# Tuning a minibinder against a carboxymuconolactone decarboxylase-like protein

The target is a bacterial protein containing a carboxymuconolactone decarboxylase-like domain, and the binder is an 81-residue helical minibinder.

Target sequence: MTLLDVFRAHPATYRPLLDYHEAVMRGPSAFTVAERELMAAYVSGLNACGYCLGVHRVTAERFGVDRDLLDGLLTDLDHARGVDDRMRAVLRYVGQLTVAPAALTRDDAVAVLEAGWGEDALHDAASVCGLFNLMNRIVDGMGVTADDDYLDISGRRLAEGGYAALKELL

Starting binder: MKLFNFEGKSVEELVRQMEEKFPEVIEELEEMGKDVKEVKIQRAHFKILKEAIPRLTPEQSKAYLEHAARRLEKFVSRILN

A model of the two together, with the target as the first chain:
């Protein structure tokens, strides 16, 4: 069962959710599309969602994110090379929000601002994080799986056409 | 595969078990020629959880730790079968 199969079974639920993806992941933001796809893959890896990690790794790579960078971030954020300290602060924030939301404090948000981001960027990072925590749960809860070939096709489709265009396949 | 003993254990004991188990699992999988990347990601997840524990209740900490431990057990069972 693919994620597209789930969408097709519940179009009234997933049409608006695809529009929300488009707004968050492709709309105006202080973060580039590449940075938002990197956040999606990072969250998905931390949650052990192989489907979402696989899809968004391919999508991020299509936008110029190096595959070795993502692996380094996922295994050791603090020492990963190839990311600047501003983006490292954002990834730390979304990691904390993903792993232990009950422990999140104002100081965690302040750290992102002190790294040089604005409050709108903080909102956008939280929005990407929340969206992919939601999607990881839907994917895992519905038993969605795919082989590497399908993950590659799906990720390239997202890179080329975005999220709202998937409504045409419903 | 059971890697952890949770019954009646304190938060501190659960953390200790997880700290000891990650290097053991990584070493065993490496000796078998298995890819350890996923276990290293789960170790990074555990590090984040560990840093959060002082700001959590004991009940919250145990729930998060048990969930993380079961995730590792599920992965190891799948890769060995």
């Amino acid at each position: 069962m693919t994620l597209l199969d789930v969408f097709r079974a519940h179009p009234a639920t997933y049409r608006p959710l695809l529009d929300y993806h488009e707004a968050v992941m492709r709309g105006p933001s202080a973060f580039t599309v590449a940075e938002r796809e990197l956040m999606a893959a990072y969250v998905s890896g931390l949650n052990a969602c192989g489907y979402c990690l696989g899809v968004h790794r391919v999508t991020a790579e299509r936008f110029g994110v190096d595959r070795d960078l993502l692996d380094g971030l996922l295994t050791d954020l603090d020492h990963a090379r190839g990311v600047d300290d501003r983006m490292r602060a954002v990834l730390r924030y979304v990691g904390q929000l993903t792993v232990a939301p009950a422990a999140l404090t104002r100081d965690d948000a302040v750290a992102v601002l002190e790294a040089g981001w604005g409050e709108d960027a903080l909102h956008d990072a939280a929005s990407v994080c929340g969206l992919f925590n939601l999607m990881n749960r839907i994917v895992d809860g519905m038993g969605v799986t795919a082989d590497d070939d399908y993950l590659d096709i799906s990720g390239r489709r997202l890179a080329e056409g975005g999220y709202a265009a998937l409504k045409e396949l419903l | 595969m059971k890697l952890f003993n949770f019954e009646g254990k304190s938060v501190e004991e659960l953390v200790r078990q997880m700290e000891e188990k990650f290097p053991e699992v990584i070493e065993e999988l490496e000796e078998m020629g298995k890819d350890v990347k996923e276990v290293k990601i789960q170790r990074a997840h555990f590090k984040i959880l560990k840093e959060a524990i002082p700001r959590l209740t004991p009940e919250q900490s145990k729930a998060y730790l048990e969930h993380a431990a079961r995730r590792l057990e599920k992965f190891v069972s799948r890769i060995l079968n």

The site is mostly helical. The binder's second helix lies across target L46, L74, T75 and V99, and forms salt bridges with target D71, D78 and D108. The following loop and third helix meet the target at A100 to A103 and around N47.

All structures and outcomes here come from a prediction model, so real binding may differ.

## Round 1: Q60L

Q60L, in the binder's third helix, leaves predicted binding about the same. Glutamine and leucine both only graze target A102, so a greasier side chain seems to have little to grip here. The starting design stays.

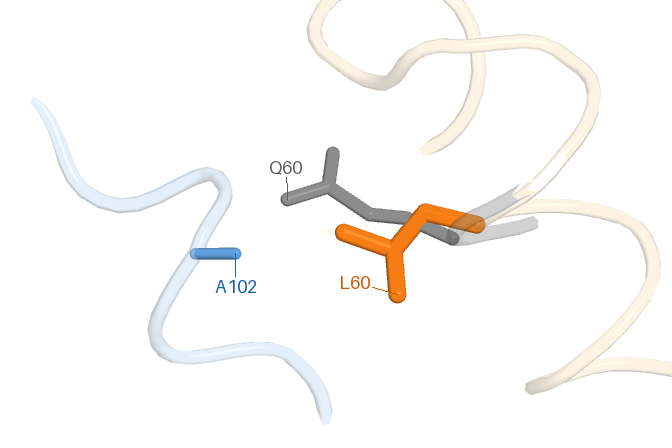
Q60L beside target A102, with the old side chain in gray, the new one in orange and the target in blue. The close-ups each come from a single predicted structure, whose polar contacts are dashed; some don't hold up in repeat predictions, and the text doesn't count them.

## Round 2: I41V, I48V, R55Y and R71P

With I41V, I48V, R55Y and R71P together, predicted binding is far weaker. The original residues span the site: I41 meets target L74, I48 covers target L46, G95 and V99, and both arginines hydrogen-bond to the target backbone. The variant cannot be placed reliably, so its contacts are unknown. Proline may disrupt the third helix, but no replacement can be singled out.

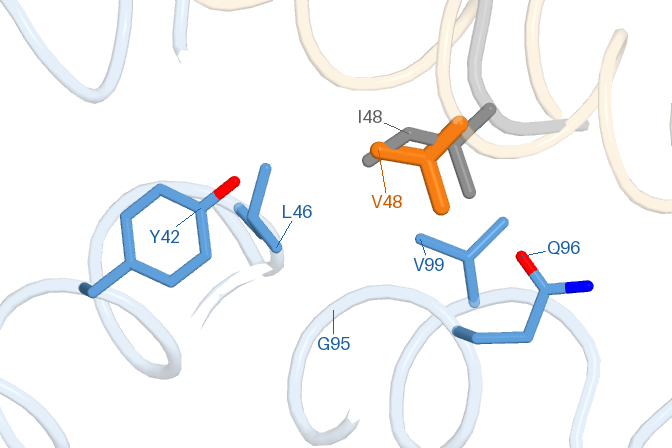
I48V with target Y42, L46, G95, Q96 and V99.

## Round 3: I41Q and R55Q

I41Q and R55Q, both in the second helix, lower predicted affinity. Binder position 41 moves from target L74 to G45, while Q55 lacks arginine's salt bridge to target D108 and hydrogen bond to A103. Binder K37 also loses its salt bridge. Giving up a hydrophobic contact may account for part of the cost, and neither replacement is kept.

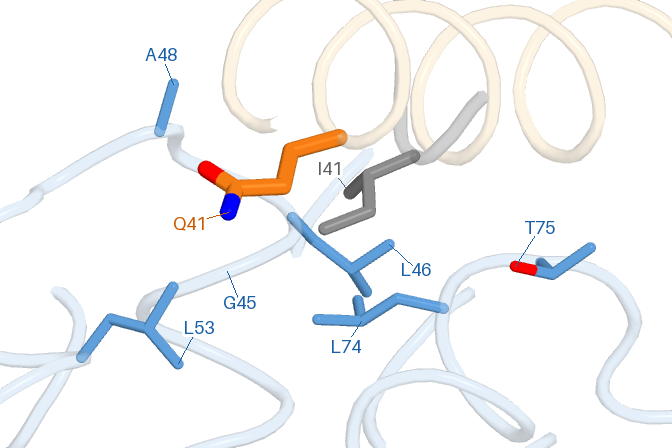
I41Q with target G45, L53 and L74.

## Round 4: I41L and L56A

A binder carrying I41L and L56A is predicted to bind more weakly. Leucine is as large as isoleucine but branches differently, and it settles against target G45, A48 and L53 instead of L74. In the binder's loop, alanine only brushes target A103, where leucine covered A102 and A103. Either change could be responsible.

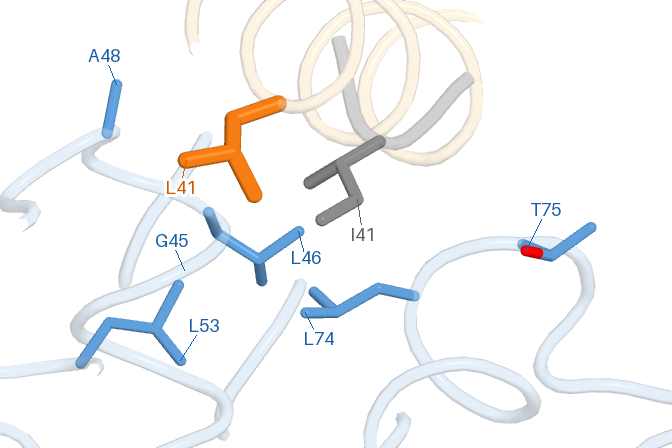
I41L with target G45, A48, L53 and L74.

## Round 5: I41F

I41F alone makes predicted binding weaker. The ring still touches target L74 and adds L53 and D71, but binder K40 and A44 both lose contact with target T75. The extra bulk may shift how the second helix sits, so isoleucine stays.

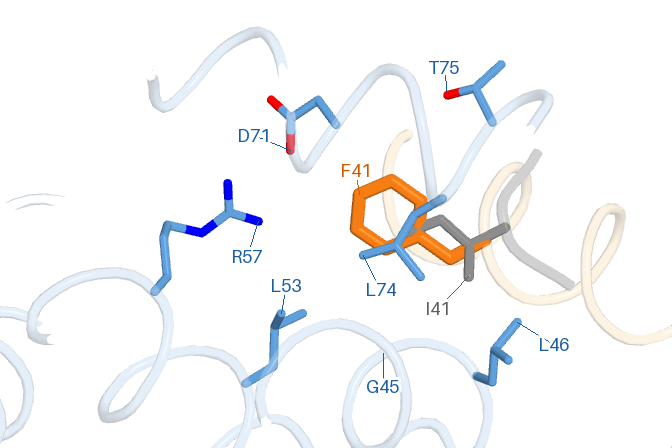
I41F with target L53, D71, L74 and T75.

## Round 6: R55P and L56S

Predicted affinity is lower with R55P and L56S, where the second helix meets the loop. Proline gives up the bonds to target A103 and D108, and serine makes no lasting contact where leucine rested on target A102 and A103. This end of the interface appears to loosen, and the starting design remains the best design so far.

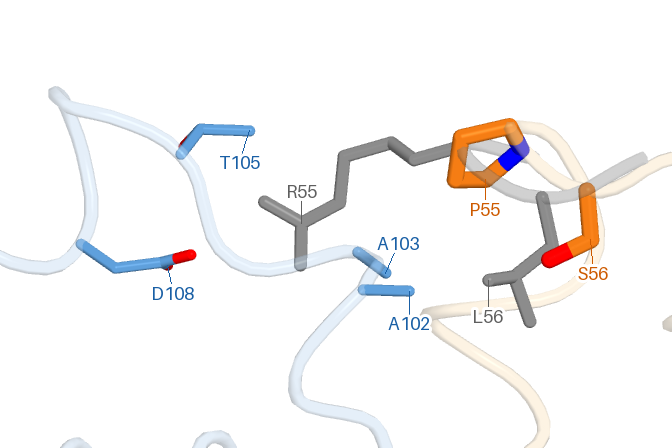
R55P and L56S with target A102, A103, T105 and D108.

## Round 7: E38D, K40S, A44V and R71M

Combining E38D, K40S, A44V and R71M weakens predicted binding. V44 adds a contact with target L46, but S40 no longer rests on target T75, M71 loses the hydrogen bond to the target's L46 backbone, and D38 has no stable partner. The losses presumably outweigh the gains, which include new hydrogen bonds from binder Q42 and H45.

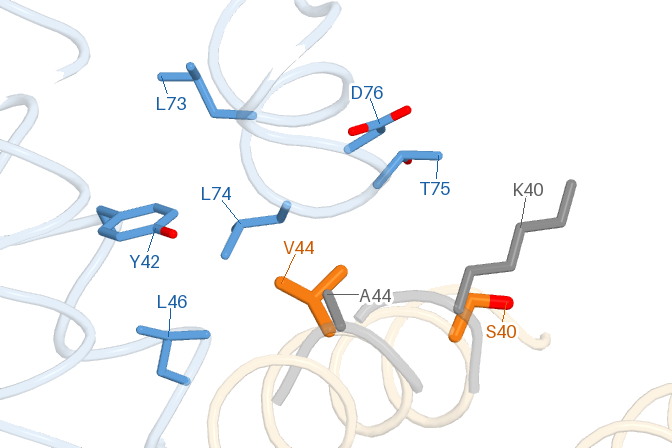
A44V and K40S with target L46, L74 and T75.

## Round 8: I41L and L56P

Pairing I41L with L56P gives far lower predicted affinity. L41 makes the same contacts as in round 4, while P56 holds target A103 but loses A102. The two variants differ only at binder position 56, so the steeper drop points to proline, perhaps because its rigid ring strains the loop.

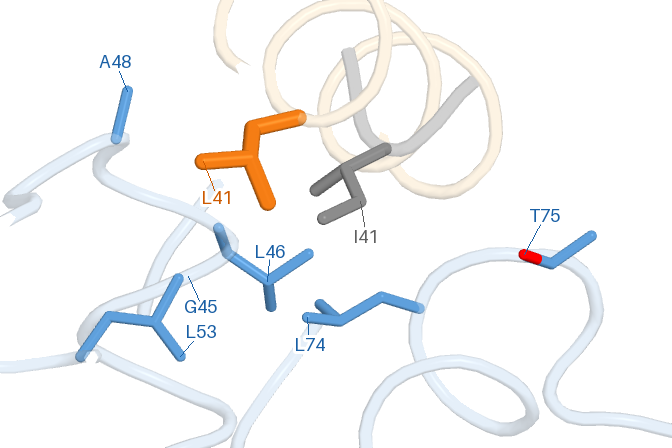
I41L among target G45, A48, L53 and L74.

## Round 9: A44Q

With A44Q, in the second helix, the binder is predicted to bind more tightly. Alanine reaches only target T75. Glutamine lies along target L74 to L77, hydrogen-bonding to Y42 and to the backbone of L73, L74, D76 and L77. Its amide can both donate and accept hydrogen bonds, which likely suits this stretch of accessible backbone. This becomes the best design so far.

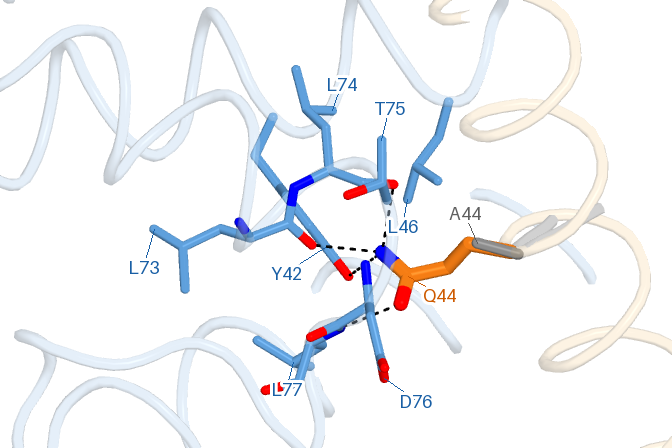
A44Q with target Y42 and L73 to L77.

## Round 10: R55H and Q60M

Adding R55H and Q60M barely moves predicted affinity. Histidine loses the salt bridge to target D108 but rests on A103 and T105, while M60 only skims target A102. The salt bridge thus seems dispensable when packing remains. Neither replacement is carried forward.

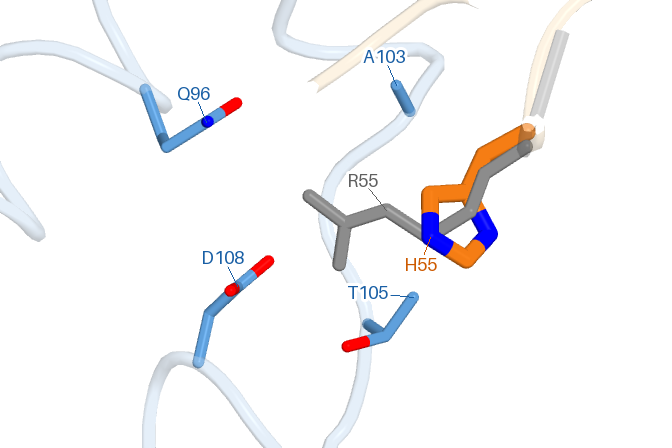
R55H with target A103, T105 and D108.

## Round 11: Y64F

Predicted binding is essentially unchanged by Y64F, in the third helix. Tyrosine lies on target A100 to A102 and hydrogen-bonds to the A102 backbone, whereas phenylalanine makes no consistent contact. The contacts do not explain why this costs so little. Tyrosine stays.

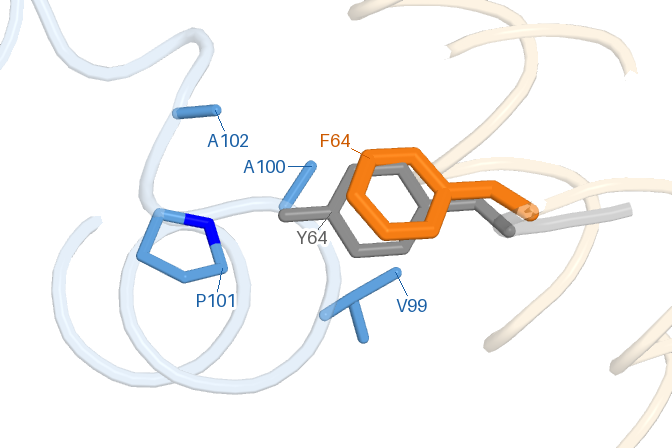
Y64F with target V99 to A102.

## Round 12: K37T, I41M, I48L and A52G

K37T, I41M, I48L and A52G, all in the second helix, make predicted binding much weaker. T37 loses the salt bridge to target D71, and binder Q44 slips off target L77. Yet M41 still reaches target L74, and L48 keeps isoleucine's partners, so the contacts explain little of the drop. Glycine may destabilize the helix, though it is not tested alone.

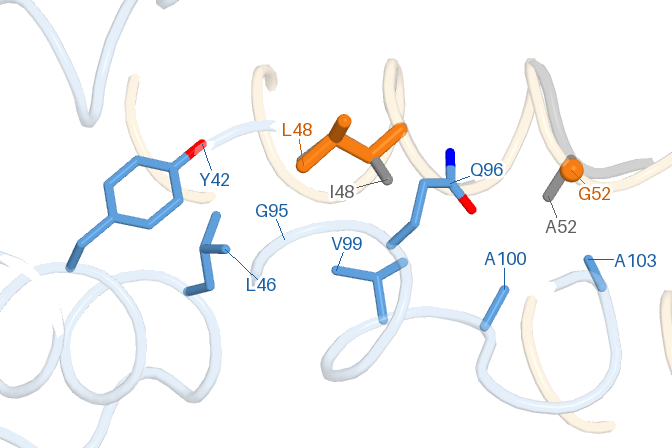
I48L and A52G with target L46, Q96, V99 and A103.

## Round 13: L14M and R71L

Predicted affinity is higher with L14M and R71L. Binder position 14, in the first helix, has no regular target contact either way. In the third helix, L71 trades a hydrogen bond to the target's L46 backbone for packing against N47 and A48, and binder H45 now bonds to that backbone. R71L is therefore the likelier contributor, though it is not isolated. Both are carried forward.

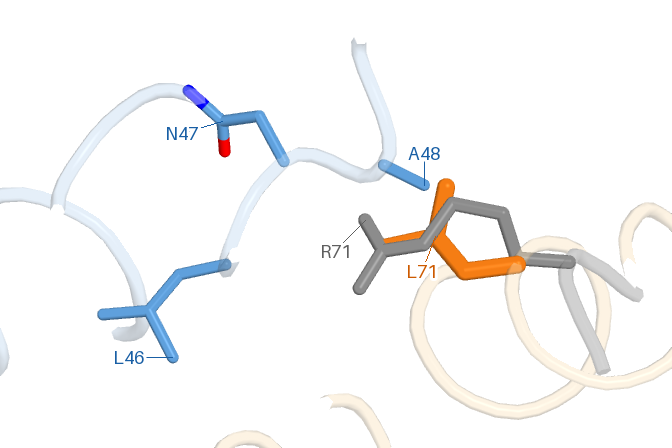
R71L with target L46, N47 and A48.

## Round 14: K74E

K74E reverses a charge in the third helix with little effect on predicted binding. Glutamate loses lysine's hydrogen bond to the target's A48 backbone, and binder F75 also lets go of that residue. These contacts seem to matter little, and lysine is retained.

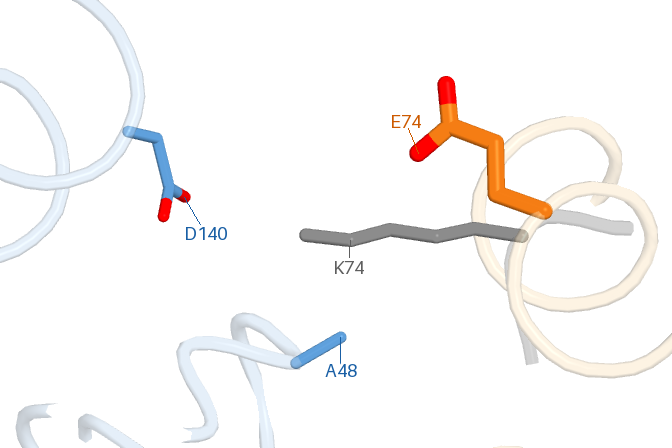
K74E with target A48 and D140.

## Round 15: K37F, S61A, A68V and F75V

Together, K37F, S61A, A68V and F75V make predicted binding stronger. Binder K37 pairs with target D71 but also sits near the target's positive R57. Phenylalanine removes that likely repulsion and spreads over target R57, D71, L74 and T75, while binder E38 and H45 gain packing. The other three replacements, in the third helix, hardly meet the target, so K37F is a plausible but unproven cause. All four join the best design so far.

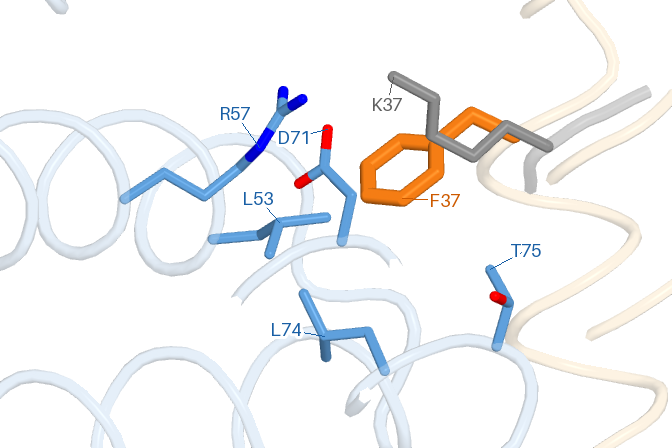
K37F with target R57, D71, L74 and T75.

## Round 16: Q44N

Q44N leaves predicted affinity about level. The shorter amide keeps hydrogen bonds to target Y42 and the L74 backbone but loses those to L73 and L77. Glutamine stays, although its full network appears unnecessary.

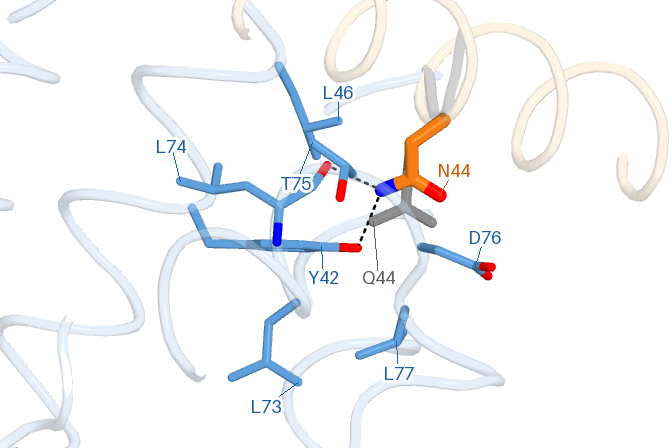
Q44N with target Y42 and L73 to L77.

## Round 17: Q44W and L56V

With Q44W and L56V, the binder is predicted to bind about as tightly as before. Tryptophan gives up the backbone hydrogen bonds but still bonds to target Y42 and covers L74 to D78, so broad packing may compensate. V56 preserves the loop's contacts with target A102 and A103. Neither is adopted.

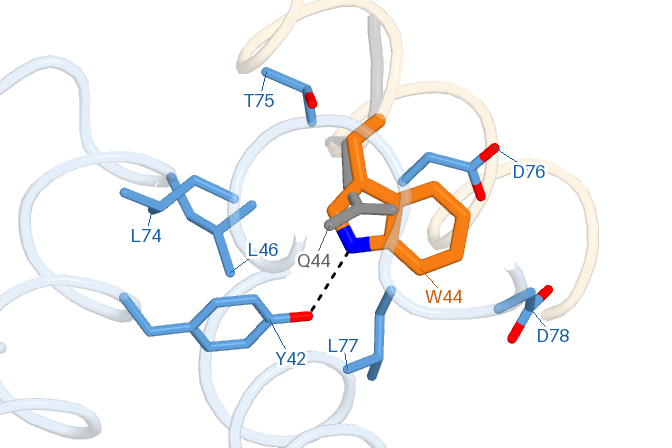
Q44W with target Y42 and L74 to D78.

## Round 18: F37L and Q44H

F37L and Q44H make no clear difference to predicted binding. H44 hydrogen-bonds to target Y42 and lies along L74 to L77. L37 keeps only target D71 of the ring's partners, which hints that shedding the positive charge here matters more than aromatic packing. The best design so far stands.

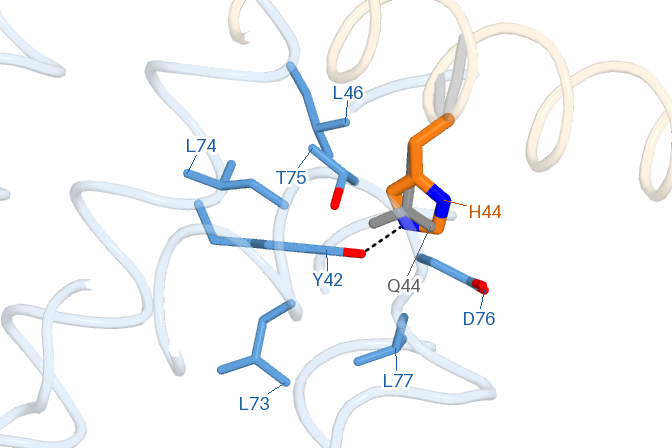
Q44H with target Y42 and L73 to L77.

## The best design overall

The best design carries L14M, K37F, A44Q, S61A, A68V, R71L and F75V, from rounds 9, 13 and 15. Its predicted binding is far stronger than the start's, and its interface is modelled with confidence.

Final binder: MKLFNFEGKSVEEMVRQMEEKFPEVIEELEEMGKDVFEVKIQRQHFKILKEAIPRLTPEQAKAYLEHVARLLEKVVSRILN

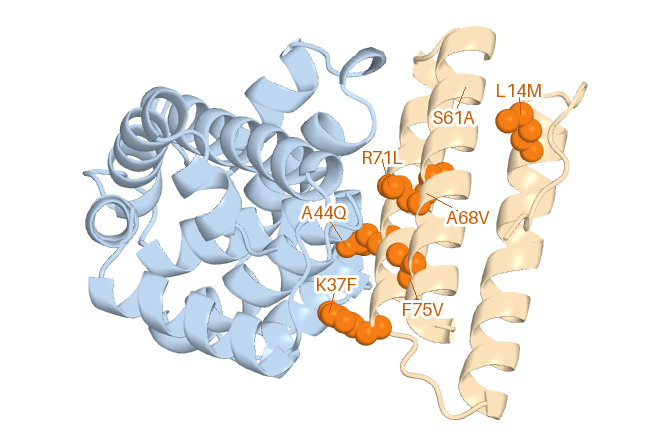
The final complex, with the target in pale blue, the binder in pale orange and the side chains that differ from the start as orange spheres.

## What this target wants from a binder

The predictions favor an interface carried by the binder's second helix. The clearest preference is at binder position 44, for a side chain that hydrogen-bonds to target Y42 and reaches L74 and T75. Glutamine improves on alanine, and designs with asparagine, histidine or tryptophan do about as well as glutamine.

At binder position 41, the predictions favor isoleucine against target L74. Every alternative comes with weaker predicted binding, though only phenylalanine is tested alone. Binder H45 and I48 cover target L46 and V99. The leading designs also have phenylalanine or leucine at 37, near target R57 and D71, and leucine at 71, against target N47 and A48, although both features arrive with other replacements. In the binder's loop, leucine or valine at 56 covers target A102 and A103.

Binder positions 60, 64 and 74 tolerate the replacements tried, and 55 accepts histidine. On the evidence of combined replacements, the predictions argue against alanine or serine at 56, glycine at 52, and proline at 55, 56 or 71.